Researcher: The target is a hemerythrin-related protein from Desulfobulbales, possibly a single domain of it.

Target sequence: MAVIKWQDTYNTGVEHFDGEHQQIVELIDLMFFTLRDRSGKDVTEEACKEIISYTEQHFIREEQAMRAVAYPYLEEHIAEHSRLKAEMLKLQRGISNNFPKGAAKFYRFIHKWFIIHIQEMDKKYAPYCKEIPEQKCSAALLLAPQGDAKRAVSLC

Starting nanobody, numbered sequentially along the chain, as is the target: QVQLQESGGGLVQAGGSLRLSCAASGSVLKILKMDWDRQAPGKQRELVATIFIFGLKFYADSVKGRFTISRDNAKNTVYLQMNSLKPEDTAVYYCNALVRLPNGDYDRYWGQGTQVTVSS

Here is the predicted structure of the unmutated complex.
Amino acid sequence: MAVIKWQDTYNTGVEHFDGEHQQIVELIDLMFFTLRDRSGKDVTEEACKEIISYTEQHFIREEQAMRAVAYPYLEEHIAEHSRLKAEMLKLQRGISNNFPKGAAKFYRFIHKWFIIHIQEMDKKYAPYCKEIPEQKCSAALLLAPQGDAKRAVSLC
Amino acid sequence: QVQLQESGGGLVQAGGSLRLSCAASGSVLKILKMDWDRQAPGKQRELVATIFIFGLKFYADSVKGRFTISRDNAKNTVYLQMNSLKPEDTAVYYCNALVRLPNGDYDRYWGQGTQVTVSS
């Protein structure tokens, strides 16, 4: 297992989501450190819960943005997000049920699939967001979950 | 270069309280997690508390309900509020930080430690 060092080639060019993608990579890498450092099962399980929670909110925001820009392949993207969420939840249940190496299995899954998802799917919506950035930026930010506690960004 | 500065240790009677601080300084910093460890004389170092960048917290069983970890991102400082102190809490307390550097590398940094002594 190794950390995912963020690379500029992972950027889609939509800065809001590039920031969220980096934050997810940081969570994945943090889980690696909890496993490597043997910080304890409770710590590793909490890292897993944070990855799932942030990723689910990120998917909601992405889907809202893709809808707002009329991205023609939105339904395929939603279906892929649903498959990724279902697998994360299945692996989380393995952790909760004390299956052998459950936390490592979760980590290996998300480590393998997240960058692939950015490269093969997220980059495809980016040109649509850049075409109408001000209004779409405003819609995405207004729909963002309030739980992230960031100050509302000026809407352009 | 990141530096950690601990403060707030001292002598306190059993049942008392202390607040430890761990301030990080240096060039651009992103602290992914901060740990408080402690080591009593003749004993192995043990993890006391952790705070993650997203506010997630962990506590050793021996301190749950008595200690609270918190973070002030504006000051790059992490605190350990220690209430209902017991003589067995006597130790040198160390902070350490997992930091993401601007170039994307991860480094771990340690403070020098602060003494907490709880008299009966």

Modeller: All structures and effects on binding here are computed predictions, not measurements.

Researcher: The first step mutates the nanobody's phenylalanine 54 to lysine and tyrosine 106 to leucine. Which is predicted to bind more tightly, this variant or the starting design?

Modeller: The starting design, which remains the running best. Its Phe54 in CDR2 packs against target Gln23, Leu27 and Glu50, while Tyr106 in CDR3 touches target Val3 and Phe33 and hydrogen-bonds to Asp29. The variant has no reliable pose, and either lost ring could be responsible.

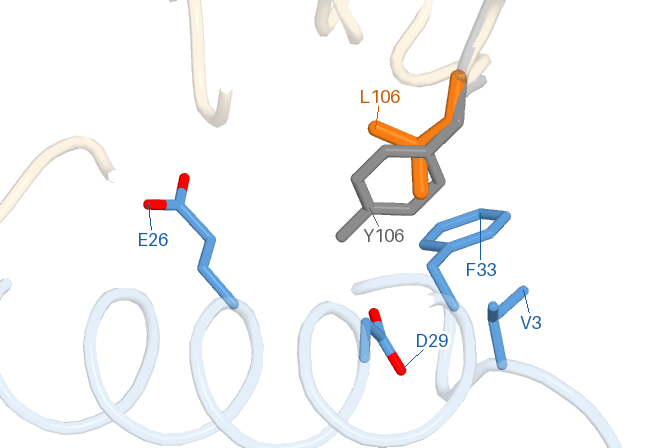
Tyrosine 106 to leucine, overlaid on the earlier pose near target Val3, Asp29 and Phe33, with the old side chain gray, the new one orange and target residues blue. In every panel, a dashed line is a polar contact in that particular model; a bond that most other predictions lack is treated as absent in the text.

Researcher: If we change isoleucine 53 to leucine and phenylalanine 54 to leucine, do we lose predicted affinity?

Modeller: No, we gain it, and both mutations carry forward. Ile53 has no steady contact, whereas Leu53 reaches target Leu27. Leu54 trades target Gln23 for Tyr54 while keeping Leu27 and Glu50. Both leucines also form backbone hydrogen bonds to target Glu50, suggesting a better-seated loop, though neither can take the credit alone.

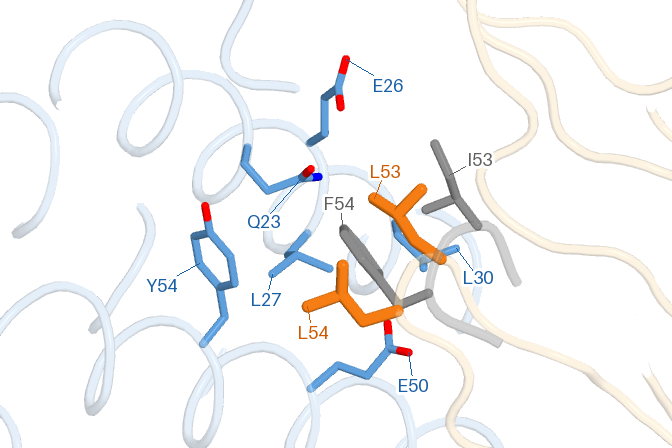
Isoleucine 53 to leucine and phenylalanine 54 to leucine, near target Leu27, Glu50 and Tyr54.

Researcher: Would leucine 98 to methionine be expected to bind better or worse than the running best?

Modeller: Worse. Either side chain at this CDR3 position rests on target Phe33, but the binder's Leu32 loses its contact with target Leu30. Flexible methionine may support this hydrophobic patch less well than branched leucine.

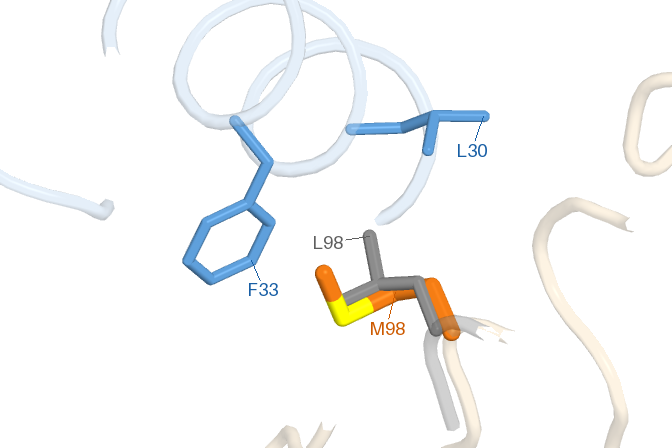
Leucine 98 to methionine, near target Leu30 and Phe33.

Researcher: Compare leucine 32 to tryptophan with the running best. Which is modelled to bind more tightly?

Modeller: The running best, by a wide margin. Leu32 in CDR1 sits against target Leu30, and with tryptophan no dependable pose emerges. The double ring is probably too bulky for that space.

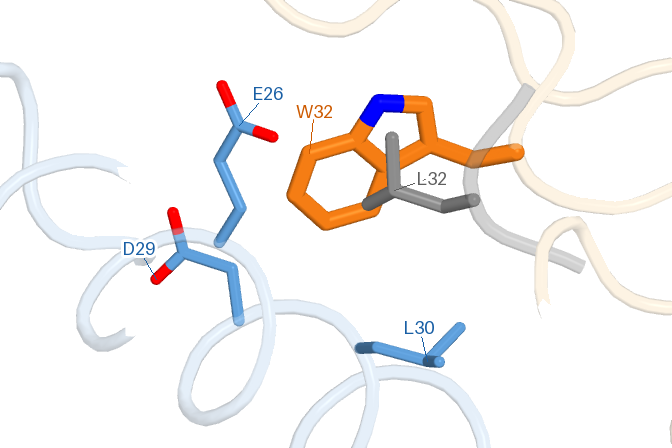
Leucine 32 to tryptophan, near target Glu26, Asp29 and Leu30.

Researcher: If we change arginine 100 to glycine and arginine 108 to proline, does predicted affinity fall?

Modeller: Yes, steeply. These CDR3 arginines form salt bridges with target Glu26 and Asp37, respectively. The variant has neither charge and no convincing pose. Glycine and proline could also reshape the loop, so charge may be only part of it.

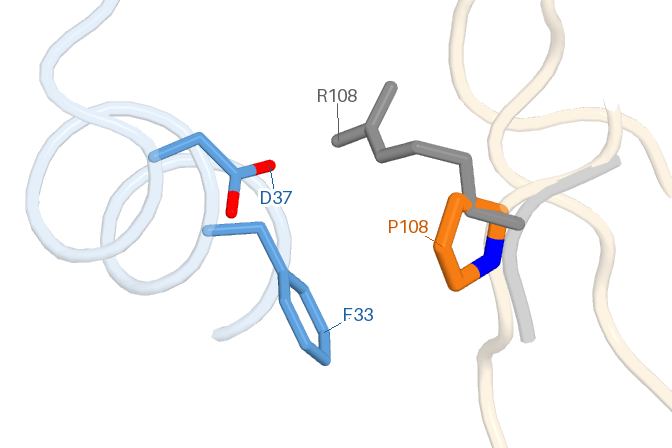
Arginine 108 to proline, overlaid on the earlier pose near target Phe33 and Asp37.

Researcher: Would leucine 54 to tyrosine be predicted to bind better or worse?

Modeller: Much worse. The binder's Leu54 nestles against target Leu27, Glu50 and Tyr54, while the variant cannot be placed with confidence. Phenylalanine fits here in the starting design, so the trouble may be the added hydroxyl, or a ring in the reseated loop.

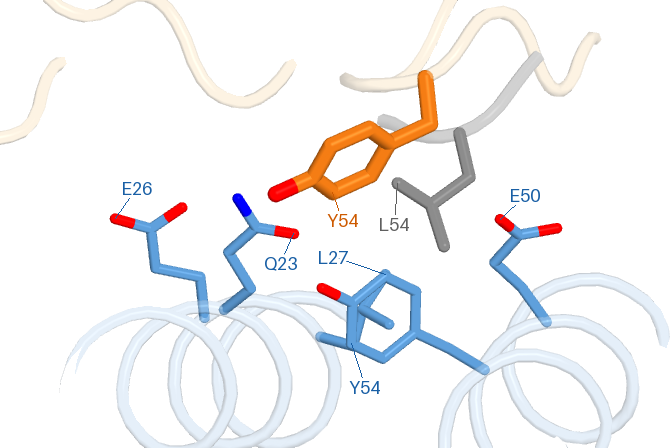
Leucine 54 to tyrosine, near target Leu27, Glu50 and Tyr54.

Researcher: Take phenylalanine 52 to tyrosine with lysine 57 to arginine. Does the variant or the running best have the tighter predicted binding?

Modeller: The running best. Phe52 in CDR2 lies against target Leu30, Val43, Glu46, Ala47 and Glu50. Tyr52 keeps Leu30 and Val43 but turns toward Thr34, hydrogen-bonding to Asp37 and Ser39. The pose shifts, and the binder's Leu53 leaves target Leu27. Position 57 only grazes the target either way, so I suspect the hydroxyl, though it isn't isolated.

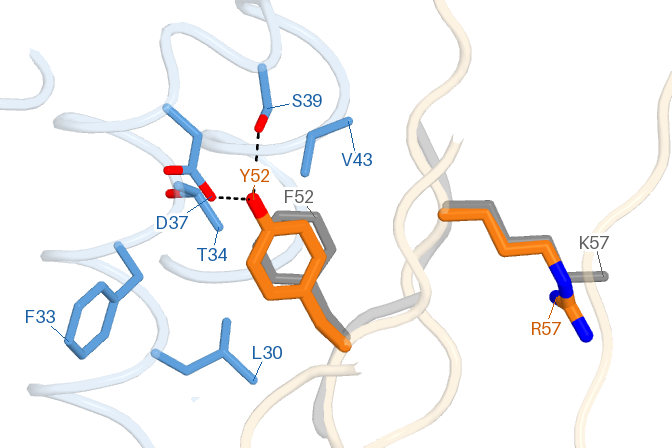
Phenylalanine 52 to tyrosine and lysine 57 to arginine, with the old binder overlaid on the new pose, near target Leu30, Asp37, Ser39 and Val43.

Researcher: With leucine 54 to asparagine and leucine 98 to phenylalanine, do we lose modelled affinity?

Modeller: Yes, a great deal, and the pose becomes uncertain. Asparagine puts a polar group where leucine covers target Leu27 and Tyr54, and a ring at binder position 98 may crowd target Phe33. Either could account for it.

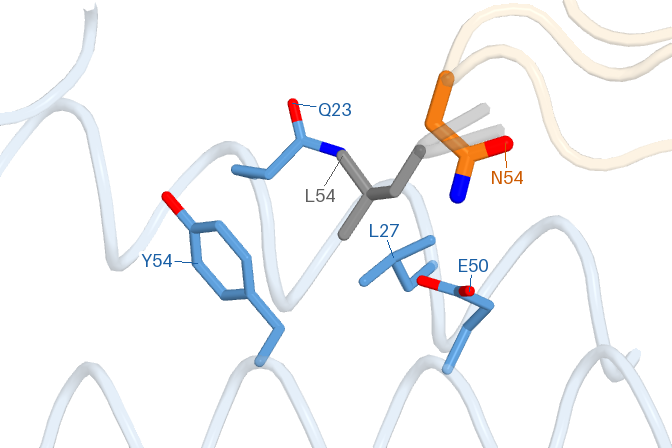
Leucine 54 to asparagine, near target Leu27, Glu50 and Tyr54.

Researcher: Should we expect tyrosine 106 to methionine to bind better or worse?

Modeller: Worse. Methionine packs against target Val3, Asp29 and Phe33 but cannot reproduce tyrosine's hydrogen bond to Asp29. Elsewhere, the binder's Lys30 loses its salt bridge to target Glu26, and Gly55 and Leu56 lose backbone bonds to target Glu50. Despite some new polar contacts, hydrophobic packing alone seems insufficient here.

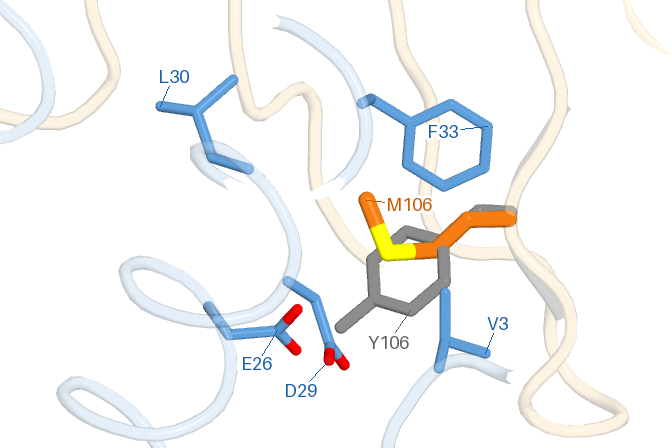
Tyrosine 106 to methionine, near target Val3, Asp29 and Phe33.

Researcher: Compare phenylalanine 58 to leucine plus tyrosine 106 to proline with the running best. Which do the predictions favor?

Modeller: The running best. Its Phe58 in CDR2 covers target Asp42 and Val43, and the variant has no trustworthy pose. Proline removes the ring and hydroxyl that engage target Phe33 and Asp29 and may bend CDR3, but this step can't separate the mutations.

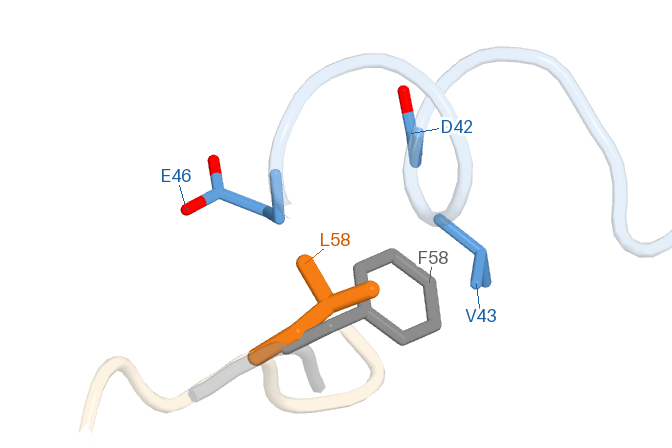
Phenylalanine 58 to leucine, near target Asp42, Val43 and Glu46.

Researcher: If we change lysine 30 to arginine and lysine 33 to arginine, both in CDR1, do we lose predicted affinity?

Modeller: No, it rises, and this becomes the running best. Arg30 preserves the salt bridge to target Glu26. Arg33 still lies against target Leu30, and now hydrogen-bonds to Ser39 and to Thr34, which lysine merely touches. Arginine's longer reach and extra donors plausibly help, although the gain belongs to the pair.

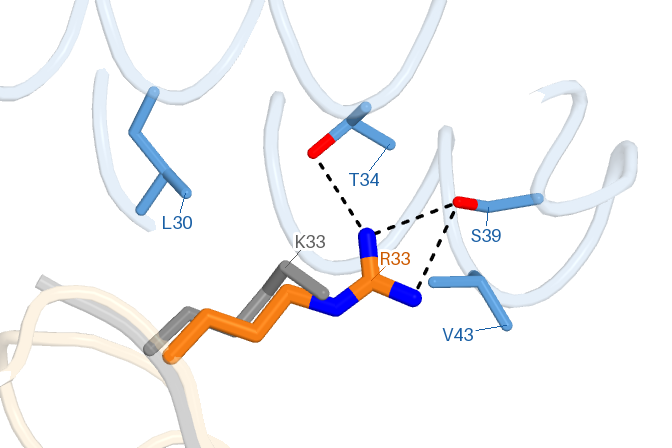
Lysine 33 to arginine, near target Leu30, Thr34 and Ser39.

Researcher: Would phenylalanine 52 to methionine with leucine 54 to glycine be predicted to bind better or worse?

Modeller: Far worse. Met52 keeps phenylalanine's contacts and adds target Glu50. Gly54 retains its backbone bond to Glu50 but has no side chain to cover target Leu27 and Tyr54, and the binder's Leu53 loses its own bond to Glu50. That points toward glycine, without proving it.

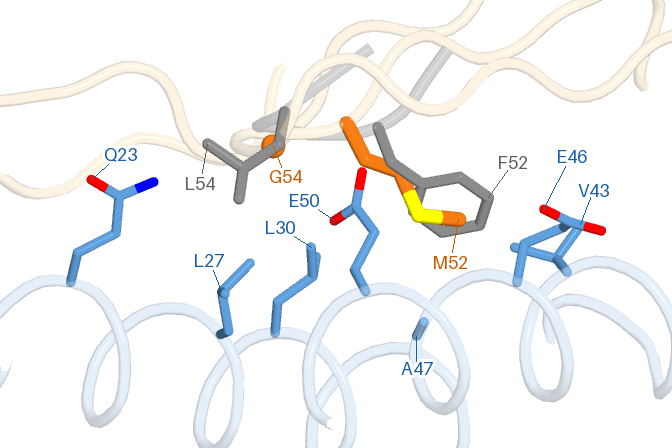
Phenylalanine 52 to methionine and leucine 54 to glycine, near target Leu27, Leu30, Val43 and Glu50.

Researcher: Between phenylalanine 58 to tyrosine and the running best, which is modelled to bind more tightly?

Modeller: Neither; they look equivalent, so Phe58 stays. Both rings lie on target Asp42 and Val43. The hydroxyl finds no bonding partner and apparently costs little.

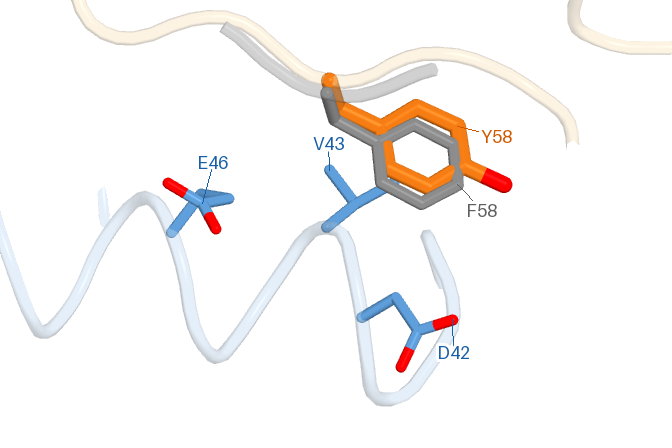
Phenylalanine 58 to tyrosine, near target Asp42, Val43 and Glu46.

Researcher: If we change leucine 53 to histidine and tyrosine 106 to lysine, does computed affinity drop?

Modeller: Yes, sharply, and no clear pose remains. Histidine is a more polar partner for target Leu27. Lysine could in principle pair with target Asp29, but lacks the ring that meets Val3 and Phe33. Both mutations may weaken hydrophobic packing.

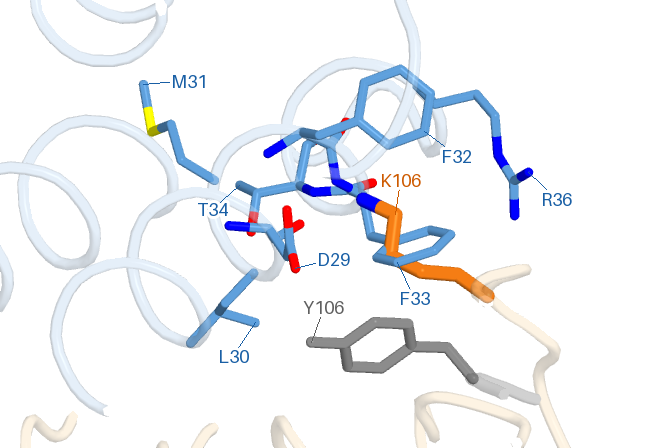
Tyrosine 106 to lysine, overlaid on the earlier pose near target Asp29, Leu30 and Phe33.

Researcher: Would phenylalanine 52 to leucine be expected to bind better or worse?

Modeller: Far better, making it the running best. Leu52 keeps target Leu30, Glu46 and Ala47 and exchanges Val43 for Glu50. The binder's Leu56 gains contact with target Glu46, though Arg33 loses its bond to target Thr34. A compact side chain may let CDR2 settle closer, but these modest changes don't fully explain so large a gain.

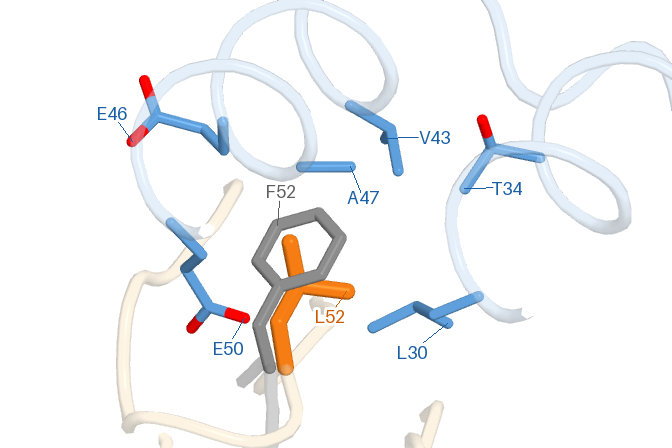
Phenylalanine 52 to leucine, near target Leu30, Glu46, Ala47 and Glu50.

Researcher: Compare leucine 32 to tyrosine plus tyrosine 106 to leucine with the running best. Which has the tighter predicted binding?

Modeller: The running best, by far. Tyr32 lies on target Glu26 instead of Leu30. Leu106 holds only target Phe33, losing Val3 and the hydrogen bond to Asp29. The binder's Arg100 also switches its salt bridge from target Glu26 to Asp29. Both mutations give up established contacts, so each may contribute.

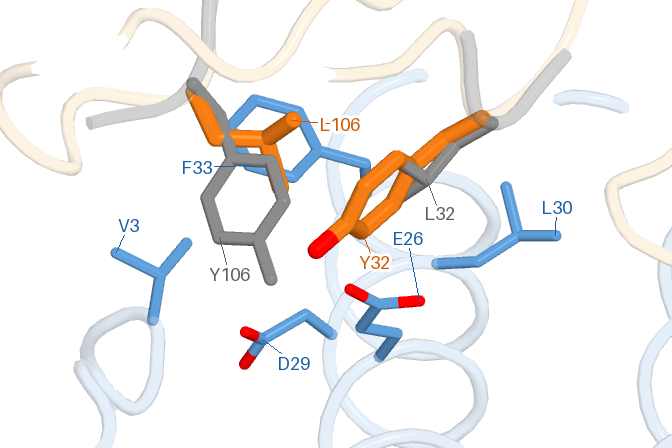
Leucine 32 to tyrosine and tyrosine 106 to leucine, near target Glu26, Asp29, Leu30 and Phe33.

Researcher: If we change only phenylalanine 58 to leucine, do we lose predicted affinity?

Modeller: Yes, it falls. Leucine still meets target Asp42 and Val43 and even adds Glu46, so the contacts don't explain the loss. Since tyrosine is tolerated, a flat ring may suit this surface better.

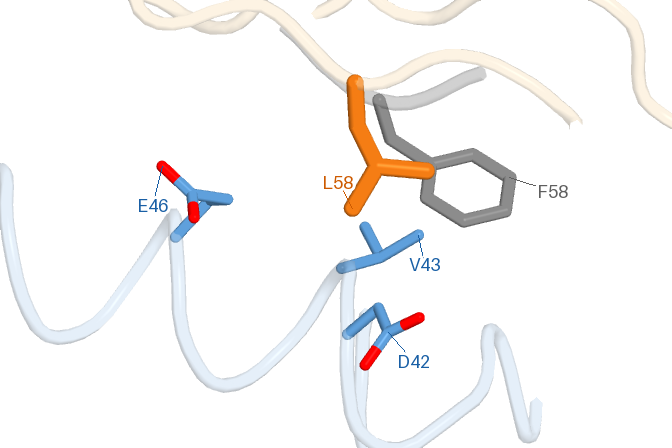
Phenylalanine 58 to leucine, near target Asp42, Val43 and Glu46.

Researcher: Would leucine 32 to alanine be predicted to bind better or worse?

Modeller: Much worse. Alanine scarcely reaches target Leu30, and the binder's Arg33 and Leu52 lose contact with it too. New salt bridges to target Asp29 and Asp37 don't compensate. Given the results with tryptophan and tyrosine, this position seems to need a medium-sized hydrophobic side chain.

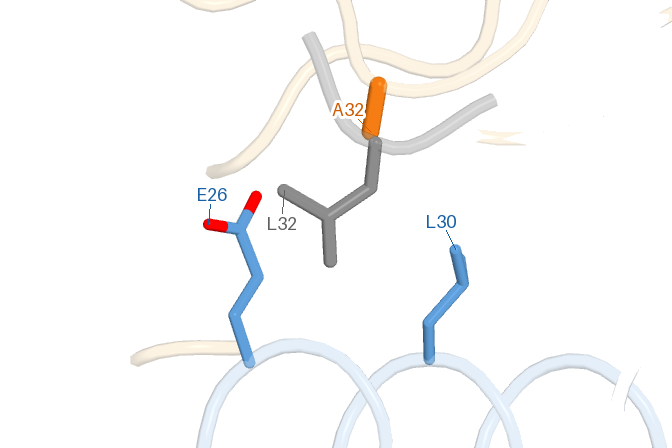
Leucine 32 to alanine, near target Glu26 and Leu30.

Researcher: Which design is best overall, and what does this target want?

Modeller: The best carries Arg30, Arg33, Leu52, Leu53 and Leu54. It has a confidently modelled interface and is predicted to bind far better than the starting design.

Final sequence: QVQLQESGGGLVQAGGSLRLSCAASGSVLRILRMDWDRQAPGKQRELVATILLLGLKFYADSVKGRFTISRDNAKNTVYLQMNSLKPEDTAVYYCNALVRLPNGDYDRYWGQGTQVTVSS

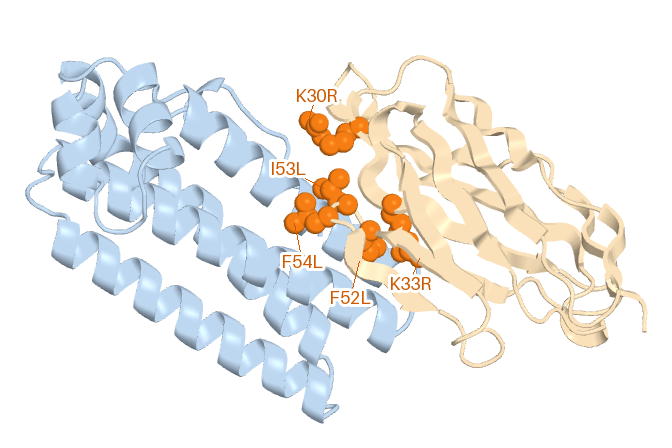
The whole final complex, with the target pale blue, the binder pale orange and side chains that differ from the start as orange spheres.

Modeller: The predictions favor leucines over the target's hydrophobic helical surface: binder positions 32 and 52 on target Leu30, 53 and 54 on Leu27, and 98 on Phe33. The backbone of binder residues 53 to 56 hydrogen-bonds to target Glu50. Rings are preferred at binder position 58, as phenylalanine or tyrosine over target Val43, and at 106, where tyrosine both packs against target Phe33 and bonds to Asp29.

Around that core, the favored design pairs Arg30 and Arg100 with target Glu26, Arg108 with target Asp37, and Asp105 with target Lys5, while Arg33 reaches target Ser39. None of these is tested alone.

The predictions argue against rings at binder position 52, either tryptophan or alanine at 32, tyrosine at 54, methionine at 98, and losing the rings at 58 or 106. Polar residues at 53 or 54, glycine at 54, and glycine or proline in CDR3 also fare poorly, though only in paired mutations.